Biochemist: What surface does the binder cover on this spider metalloendopeptidase?

Target: MVQKWCLGVRGRIVVALAALELARNTCVRLVQRTNETDYVSLFRGDGCYSMVGRMGGEQKLSLASGGCDQVGIVIHEFMHALGFWHEQSRVDRDDYVTIRWGNIQRGTENNFQKYNTYIQQTLEEEYDYASLLHYSRRAFSRNSLPTVEPKNFVGNFIIGQRLALSPTDIRKINKLYNCTQYL

Starting minibinder: FDENARILVYLKFGDVTIIVEEDMKTRKARVILIRGKERKEYYFDNLDEAHKKLLELLRELGIEVKV

Backbone model:
């Protein structure tokens, strides 16, 4: 399911720790590919990104050198590959955050579009400011001013965290993948 | 472990190899450290303890991991 390219020692360690974090909390196992036709290929691209969900065949996951070698960032990208969109793209996001469109880098506004998959994305979980999949306050900022402002005071301190899977992140993964013993 | 083992971590750098395995049947785990000619194996009841051991070994090797 996972194929590592030349990530260097640090990259391989961070990916291993991310895989272990998923294995500790969920039934998802990131195993080294042998001859599977559908797999995730890790490489050093121009940022930290992944396609959302199983694409069939090889699908790439980018971990740029120097910027993406953090366990939480790697888990974030793997959550995309597992089929999860950004938290602030929920149809109900406007009840929880204000998008500051004027502060968004020109040509990147589509990153703040809502997705019409409410039931599948929410899995009956409340909006989670602490999600690894939540943008930070200044994501795609053209002027260093906030692009995403929480409507909850606590949200100002937590959005964009990349330290750990939140409890809600764990429940959503376990719900989507039927990890009944972990629920 | 031999028949049911799943490798979750395989790290090789310099003369060091670190392997973390999970027994798919029992969910027990082990951490294998190979350094030069020396091999050490650590056995644990679960992945949480194996995870702690892996972090301990990385720290002893001077490797800083950001959270």
């Amino acid at each position: 399911m996972v194929q590592k390219w030349c990530l260097g020692v640090r990259g391989r360690i961070v990916v291993a720790l991310a895989a272990l974090e998923l294995a500790r909390n969920t039934c998802v196992r990131l195993v080294q590919r042998t001859n599977e036709t559908d797999y995730v290929s890790l490489f050093r691209g121009d940022g930290c990104y992944s396609m959302v969900g199983r694409m069939g065949g090889e699908q790439k996951l980018s971990l740029a050198s120097g910027g993406c070698d953090q366990v939480g960032i790697v888990i974030h990208e793997f959550m995309h590959a597992l089929g999860f969109w950004h938290e602030q793209s929920r149809v109900d996001r406007d009840d929880y955050v204000t998008i500051r469109w004027g502060n968004i880098q020109r040509g990147t506004e589509n990153n703040f579009q809502k997705y019409n998959t409410y039931i599948q994305q929410t899995l009956e979980e409340e909006y989670d400011y602490a999600s690894l999949l939540h943008y930070s306050r200044r994501a795609f900022s053209r002027n260093s001013l906030p692009t995403v402002e929480p409507k909850n005071f606590v949200g100002n301190f937590i959005i964009g965290q990349r330290l750990a899977l939140s409890p809600t992140d764990i429940r959503k993964i376990n719900k989507l993948y039927n990890c009944t013993q972990y629920l | 472990f031999d028949e049911n083992a799943r490798i979750l971590v395989y790290l090789k750098f310099g003369d060091v190899t670190i392997i973390v395995e999970e027994d798919m049947k029992t969910r027990k785990a082990r951490v294998i450290l190979i350094r030069g000619k020396e091999r050490k194996e650590y056995y644990f009841d679960n992945l949480d303890e194996a995870h702690k051991k892996l972090l301990e070994l990385l720290r002893e090797l001077g490797i800083e991991v950001k959270v």

Structural biologist: Mainly a helix, where the target's hydrophobic Ile13, Ala16, Leu17 and Leu20 lie among charged residues, plus a loop bearing its Arg29 and Val31. All the structures and binding outcomes here are predictions, with no measurements behind them.

Biochemist: Each trial mutates the template, our best binder so far. Its Leu11 rests against the target's Arg12, Ile13 and Ala16. True or false: tryptophan in place of Leu11 would cost binding.

Structural biologist: True, predicted binding falls sharply. No reliable pose emerges, but the indole may be too large for the space over the helix. Leucine stays.

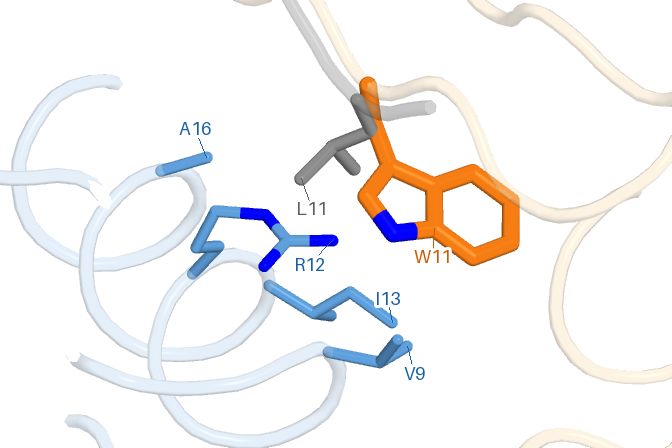
Tryptophan in place of Leu11 near target Arg12, Ile13 and Ala16, with the old side chain gray, the new one orange and target residues blue. In every panel, a dashed line is a polar contact in that particular model; the text follows the consensus of the predictions, so the two can differ.

Biochemist: How does lysine in place of Leu11 look, with isoleucine in place of Phe13, which touches the target's Val9?

Structural biologist: Very poor; predicted binding deteriorates badly, and the placement is uncertain. Lysine would bring positive charge to a greasy patch beside target Arg12, though either mutation could be responsible. We keep neither.

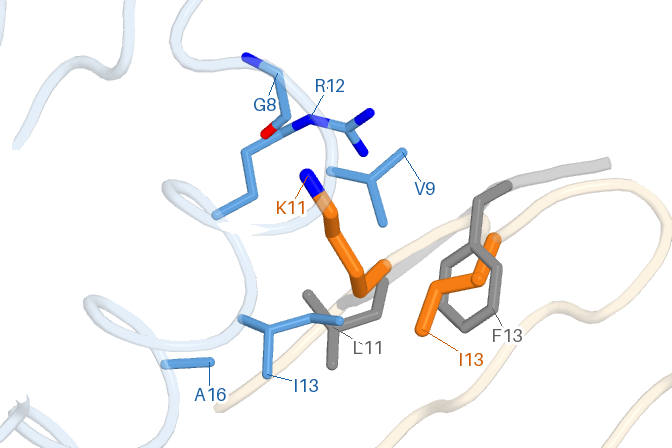
Lysine in place of Leu11 and isoleucine in place of Phe13, overlaid on the earlier pose near target Val9, Arg12, Ile13 and Ala16.

Biochemist: The binder's Asp48 forms a salt bridge with target Arg24, and its His51 lies against target Leu20 and Arg24. In which direction do serine in place of Asp48 and arginine in place of His51 push binding?

Structural biologist: Upward, in the prediction, and both enter the template. Ser48 hydrogen-bonds to target Arg24, while Arg51 keeps the histidine's contacts and adds a salt bridge to target Glu21. That bridge may outweigh repulsion from Arg24, although the mutations aren't separated.

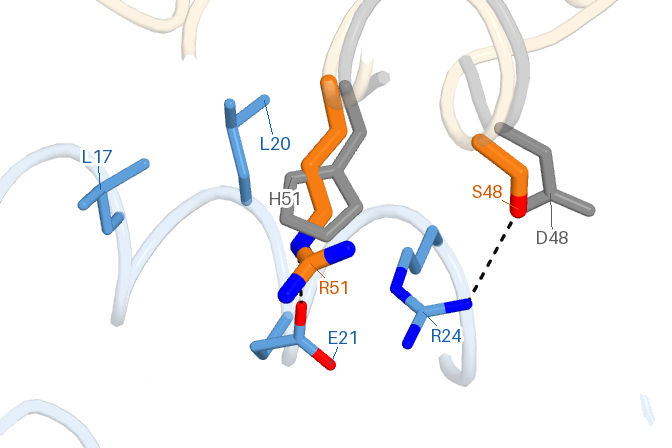
Arginine in place of His51 and serine in place of Asp48, near target Leu20, Glu21 and Arg24.

Biochemist: Imagine aspartate in place of Phe13, beside target Val9, and valine in place of Leu55, which contacts target Leu17. How would affinity compare?

Structural biologist: Lower predicted affinity, so the template stands. Asp13 still meets Val9, but Val55 hardly reaches Leu17. The binder's Arg51 trades packing against target Arg24 for a hydrogen bond to Leu17's backbone, and its Val20 finds target Leu20. A shortened side chain and a charge against a nonpolar neighbour could both hurt.

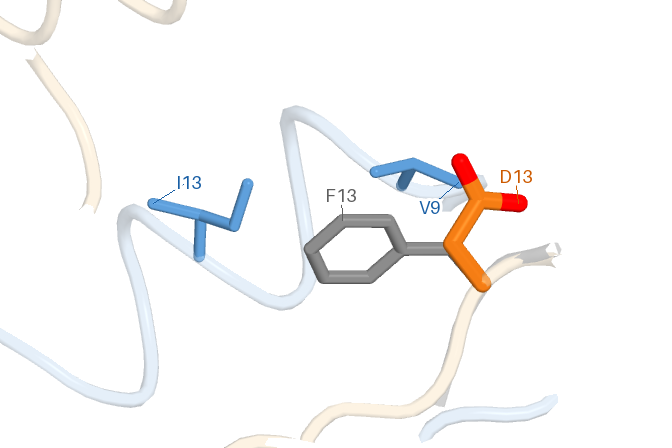
Aspartate in place of Phe13, near target Val9 and Ile13.

Biochemist: The binder's Arg27 hydrogen-bonds to target Gln181 and Tyr182 and sits near target Arg29. True or false: tyrosine in place of Arg27 would weaken binding.

Structural biologist: False; it gains predicted binding and is carried forward. Tyr27 only grazes those residues in this model, so the benefit probably comes from removing a positive charge near Arg29.

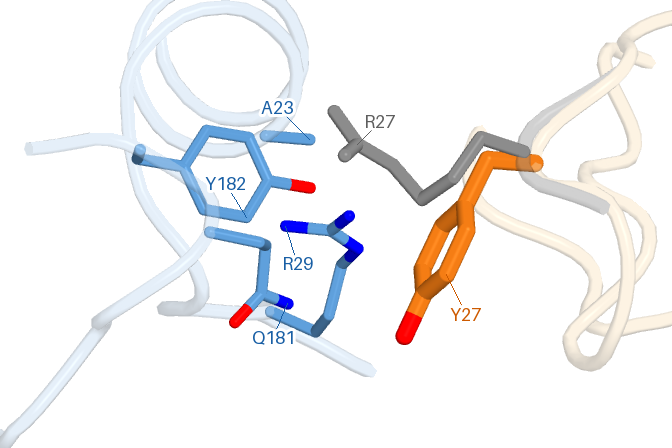
Tyrosine in place of Arg27, near target Arg29, Gln181 and Tyr182.

Biochemist: The binder's Arg6 leans on target Arg29 and Val31, and its Val65 on target Leu17. How do threonine in place of Arg6 and arginine in place of Val65 look?

Structural biologist: Poor; modelled binding declines, and both are dropped. Thr6 just brushes Val31, and Arg65 finds no lasting partner. The binder's Phe13 gains target Ile13, but its Leu54 loses Leu17 and its Glu64 loses a backbone hydrogen bond to target Arg10. Lost packing seems to outweigh any charge relief near Arg29.

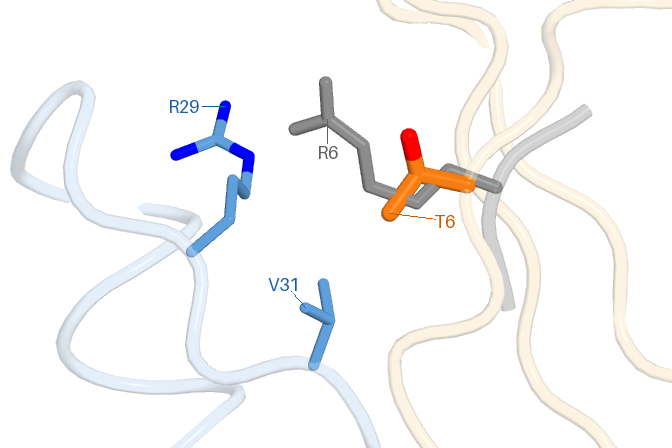
Threonine in place of Arg6, near target Arg29 and Val31.

Biochemist: Take arginine in place of Ile7, which skims target Val31, alanine in place of Phe13, against target Val9, and valine in place of Glu22, salt-bridged to target Arg29. Which way does binding go?

Structural biologist: Steeply downward in the prediction, with no trustworthy pose, so none is kept. Removing the salt bridge or the aromatic ring could explain it, but this trial can't apportion blame.

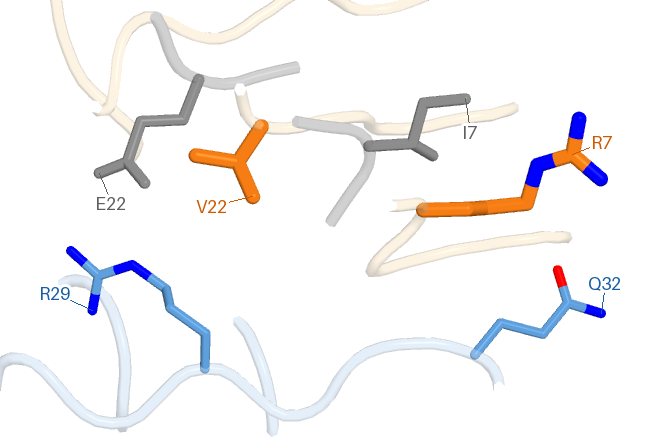
Arginine in place of Ile7 and valine in place of Glu22, near target Arg29 and Gln32.

Biochemist: Imagine glutamate in place of Arg51, which pairs with target Glu21 beside Arg24, and leucine in place of Val65, against target Leu17. How would affinity compare?

Structural biologist: Far lower predicted affinity, and the template stays. The binder has no settled position. I suspect the glutamate, which would turn attraction to Glu21 into repulsion, but the leucine may contribute.

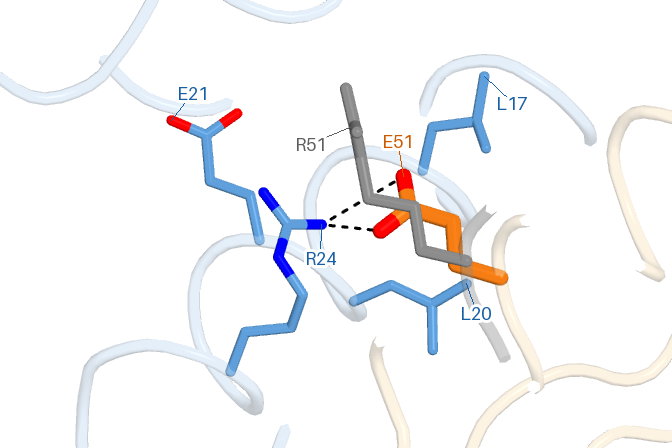
Glutamate in place of Arg51, near target Leu20, Glu21 and Arg24.

Biochemist: The binder's Asp23 makes no consistent target contact. True or false: histidine in place of Asp23 would cost binding.

Structural biologist: False; predicted binding is retained at about the same level. Histidine doesn't engage the target either, which presumably explains the indifference. We keep aspartate.

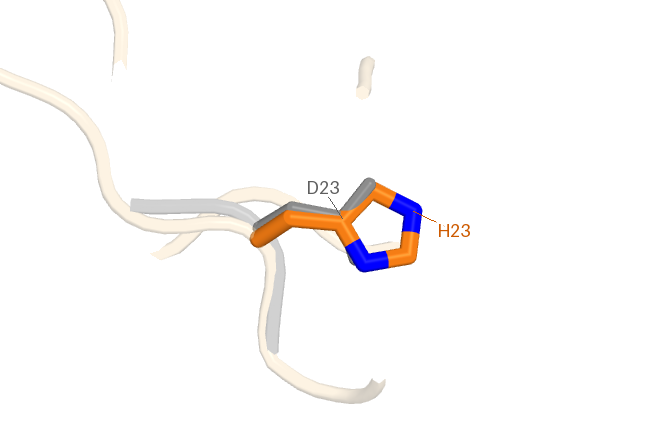
Histidine in place of Asp23, with no target residue close enough to show.

Biochemist: The binder's Leu8 contacts target Leu20 and Arg29, its Ser48 bonds to target Arg24, and its Val67 grazes target Val71 and Leu163. How does tryptophan in place of both Leu8 and Ser48 look, with phenylalanine in place of Val67?

Structural biologist: Very poor; computed binding collapses, leaving no dependable pose. So much added bulk could hold the surfaces apart, though I can't say where. All are discarded.

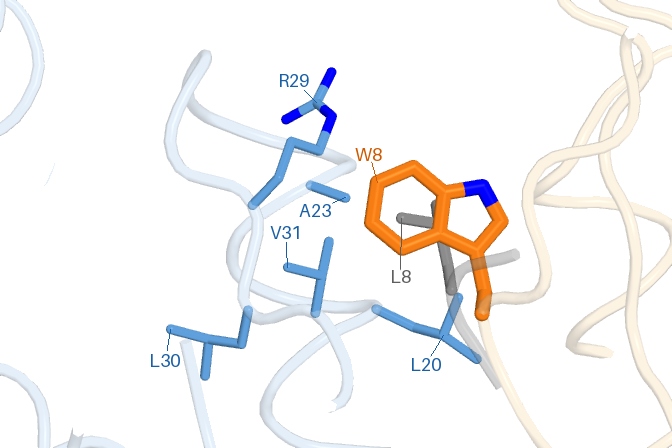
Tryptophan in place of Leu8, near target Leu20, Ala23, Arg29 and Val31.

Biochemist: Consider leucine in place of Arg6, against target Arg29 and Val31, leucine in place of Phe13, against target Val9, and isoleucine in place of Val65, against target Leu17. Where do they push binding?

Structural biologist: Upward, by prediction, and all join the template. Leu6 keeps the packing without the repulsion, Leu13 shifts to target Ile13, and Ile65 spreads across target Arg10, Ile13, Val14 and Leu17. The binder's Glu64 loses its backbone bond to Arg10. Charge relief and fuller hydrophobic coverage plausibly compensate, with the credit undivided.

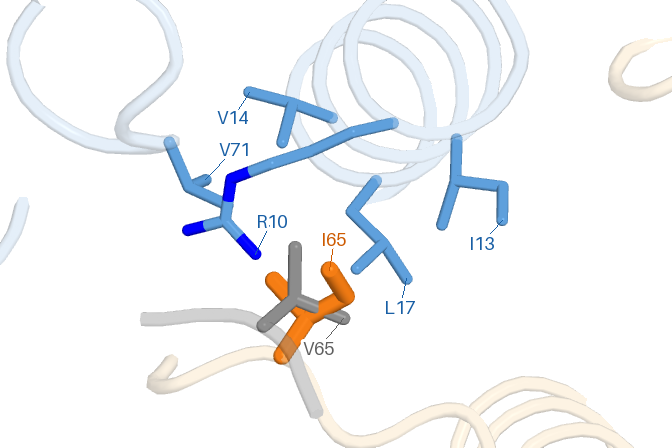
Isoleucine in place of Val65, near target Arg10, Ile13, Val14 and Leu17.

Biochemist: Imagine arginine in place of Ile7 and histidine in place of Glu64, residues that only skim target Val31 and Arg10, respectively. How would affinity compare?

Structural biologist: Higher predicted affinity, so both are adopted. The new side chains touch the same partners just as lightly, and the contacts don't explain the gain. It does suggest that Arg7 wasn't the main problem in its earlier combination.

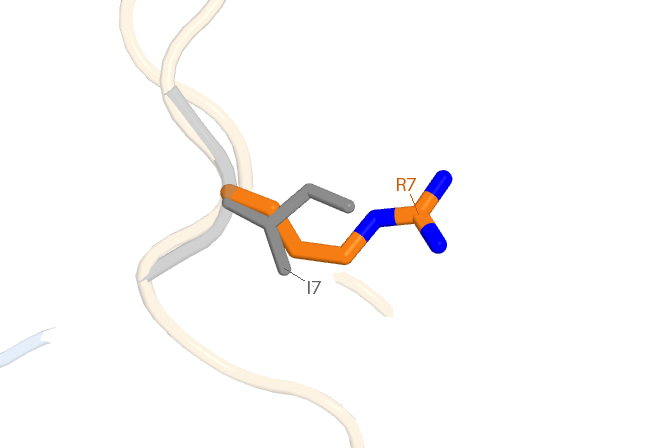
Arginine in place of Ile7, with no target residue near enough to draw.

Biochemist: The binder's Leu8 meets target Leu20 and Arg29, and its Ile63 meets target Ile13. True or false: isoleucine in place of Leu8 and leucine in place of Ile63 would cost binding.

Structural biologist: False; modelled binding is roughly unchanged, and the template stays. Ile8 exchanges Arg29 for target Ala23, and Leu63 adds target Val9. The binder's Leu47 gains target Leu20 as its own Val9 lets go. These isomers seem merely to redistribute the packing.

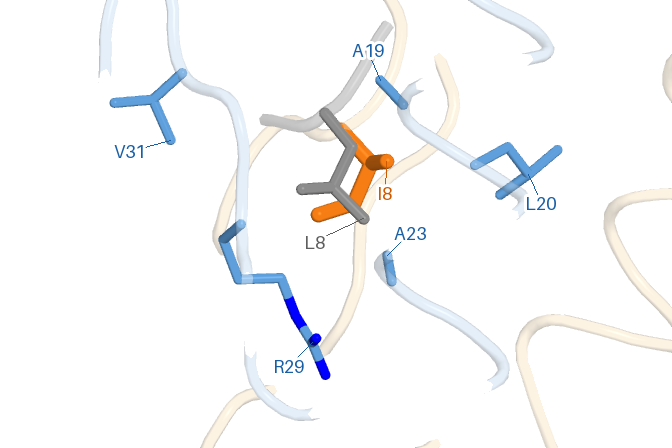
Isoleucine in place of Leu8, near target Leu20, Ala23 and Arg29.

Biochemist: How about phenylalanine in place of Leu11, over target Arg12, Ile13 and Ala16, with leucine in place of Glu22, the partner of target Arg29?

Structural biologist: Very poor; predicted binding drops heavily, without a credible pose, and we take neither. A ring may crowd the helix, as I suspected for tryptophan, and leucine can't form the salt bridge. Either might suffice.

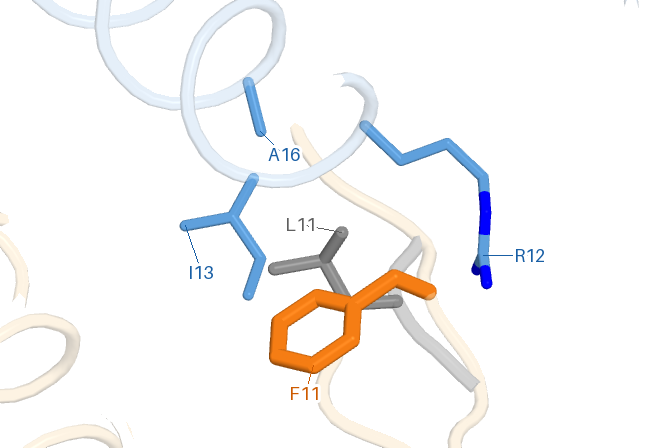
Phenylalanine in place of Leu11, overlaid on the earlier pose near target Arg12, Ile13 and Ala16.

Biochemist: Next is aspartate in place of that same Leu11, with tryptophan in place of Ser48, which bonds to target Arg24. In which direction does binding move?

Structural biologist: Far downward, as computed, so the template holds. The pose is unresolved. Despite target Arg12 nearby, aspartate probably suits Ile13 and Ala16 poorly, but Trp48 has appeared in another large loss and may share the blame.

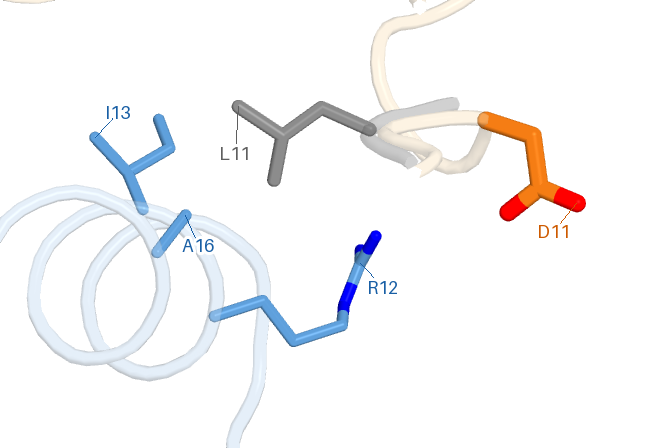
Aspartate in place of Leu11, overlaid on the earlier pose near target Arg12, Ile13 and Ala16.

Biochemist: Imagine tyrosine in place of Leu8, against target Leu20 and Arg29, and asparagine in place of Tyr27, which in the template now touches and hydrogen-bonds to target Gln181. How would affinity compare?

Structural biologist: Much lower predicted affinity, and both are rejected. Tyr8 contacts target Leu20 and Ala23, while Asn27 scarcely reaches Gln181. The binder's Leu47 gains target Leu20, but its Val9 loses that residue, its Leu11 loses target Ala16, and its Lys12 loses a backbone bond to target Arg12. The ring may pry that strand away, though asparagine could matter too.

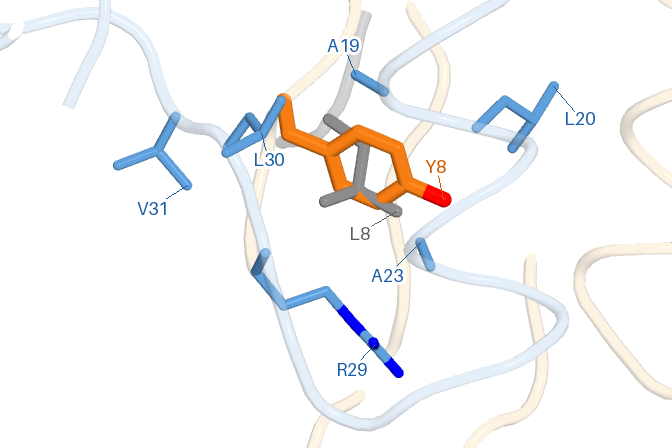
Tyrosine in place of Leu8, near target Leu20, Ala23, Arg29 and Val31.

Biochemist: Which design comes out best?

Structural biologist: The template that gained Arg7 and His64, with a confidently modelled interface and far better predicted binding than the start.

Its sequence: FDENALRLVYLKLGDVTIIVEEDMKTYKARVILIRGKERKEYYFDNLSEARKKLLELLRELGIHIKV

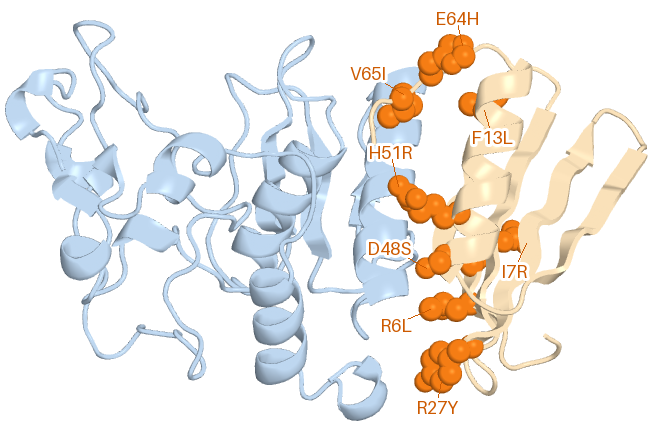
The final complex, with the target pale blue, the binder pale orange and side chains that differ from the start as orange spheres.

Biochemist: So what does this target want from a binder?

Structural biologist: The predictions favor medium-sized aliphatic side chains over its helix. The binder's Leu8, Val9, Leu11 and Leu13 cover the stretch from target Ile13 to Leu20, and its Leu54, Leu55, Leu58, Ile63 and Ile65 gather around target Ile13 and Leu17.

Around that patch, they favor the binder's Arg51 facing target Glu21, a small polar Ser48 by target Arg24, and Tyr27 by target Gln181. Near target Arg29, they favor keeping the binder's acidic Glu22 and making its positions 6 and 27 uncharged yet large enough to reach.

They argue against aromatic bulk at binder positions 8, 11 and 48, charge at 11, 13 and 65, an acid at 51, and losing Glu22. Only tryptophan at 11 is isolated among those losses, so the other warnings are inferences from combined mutations.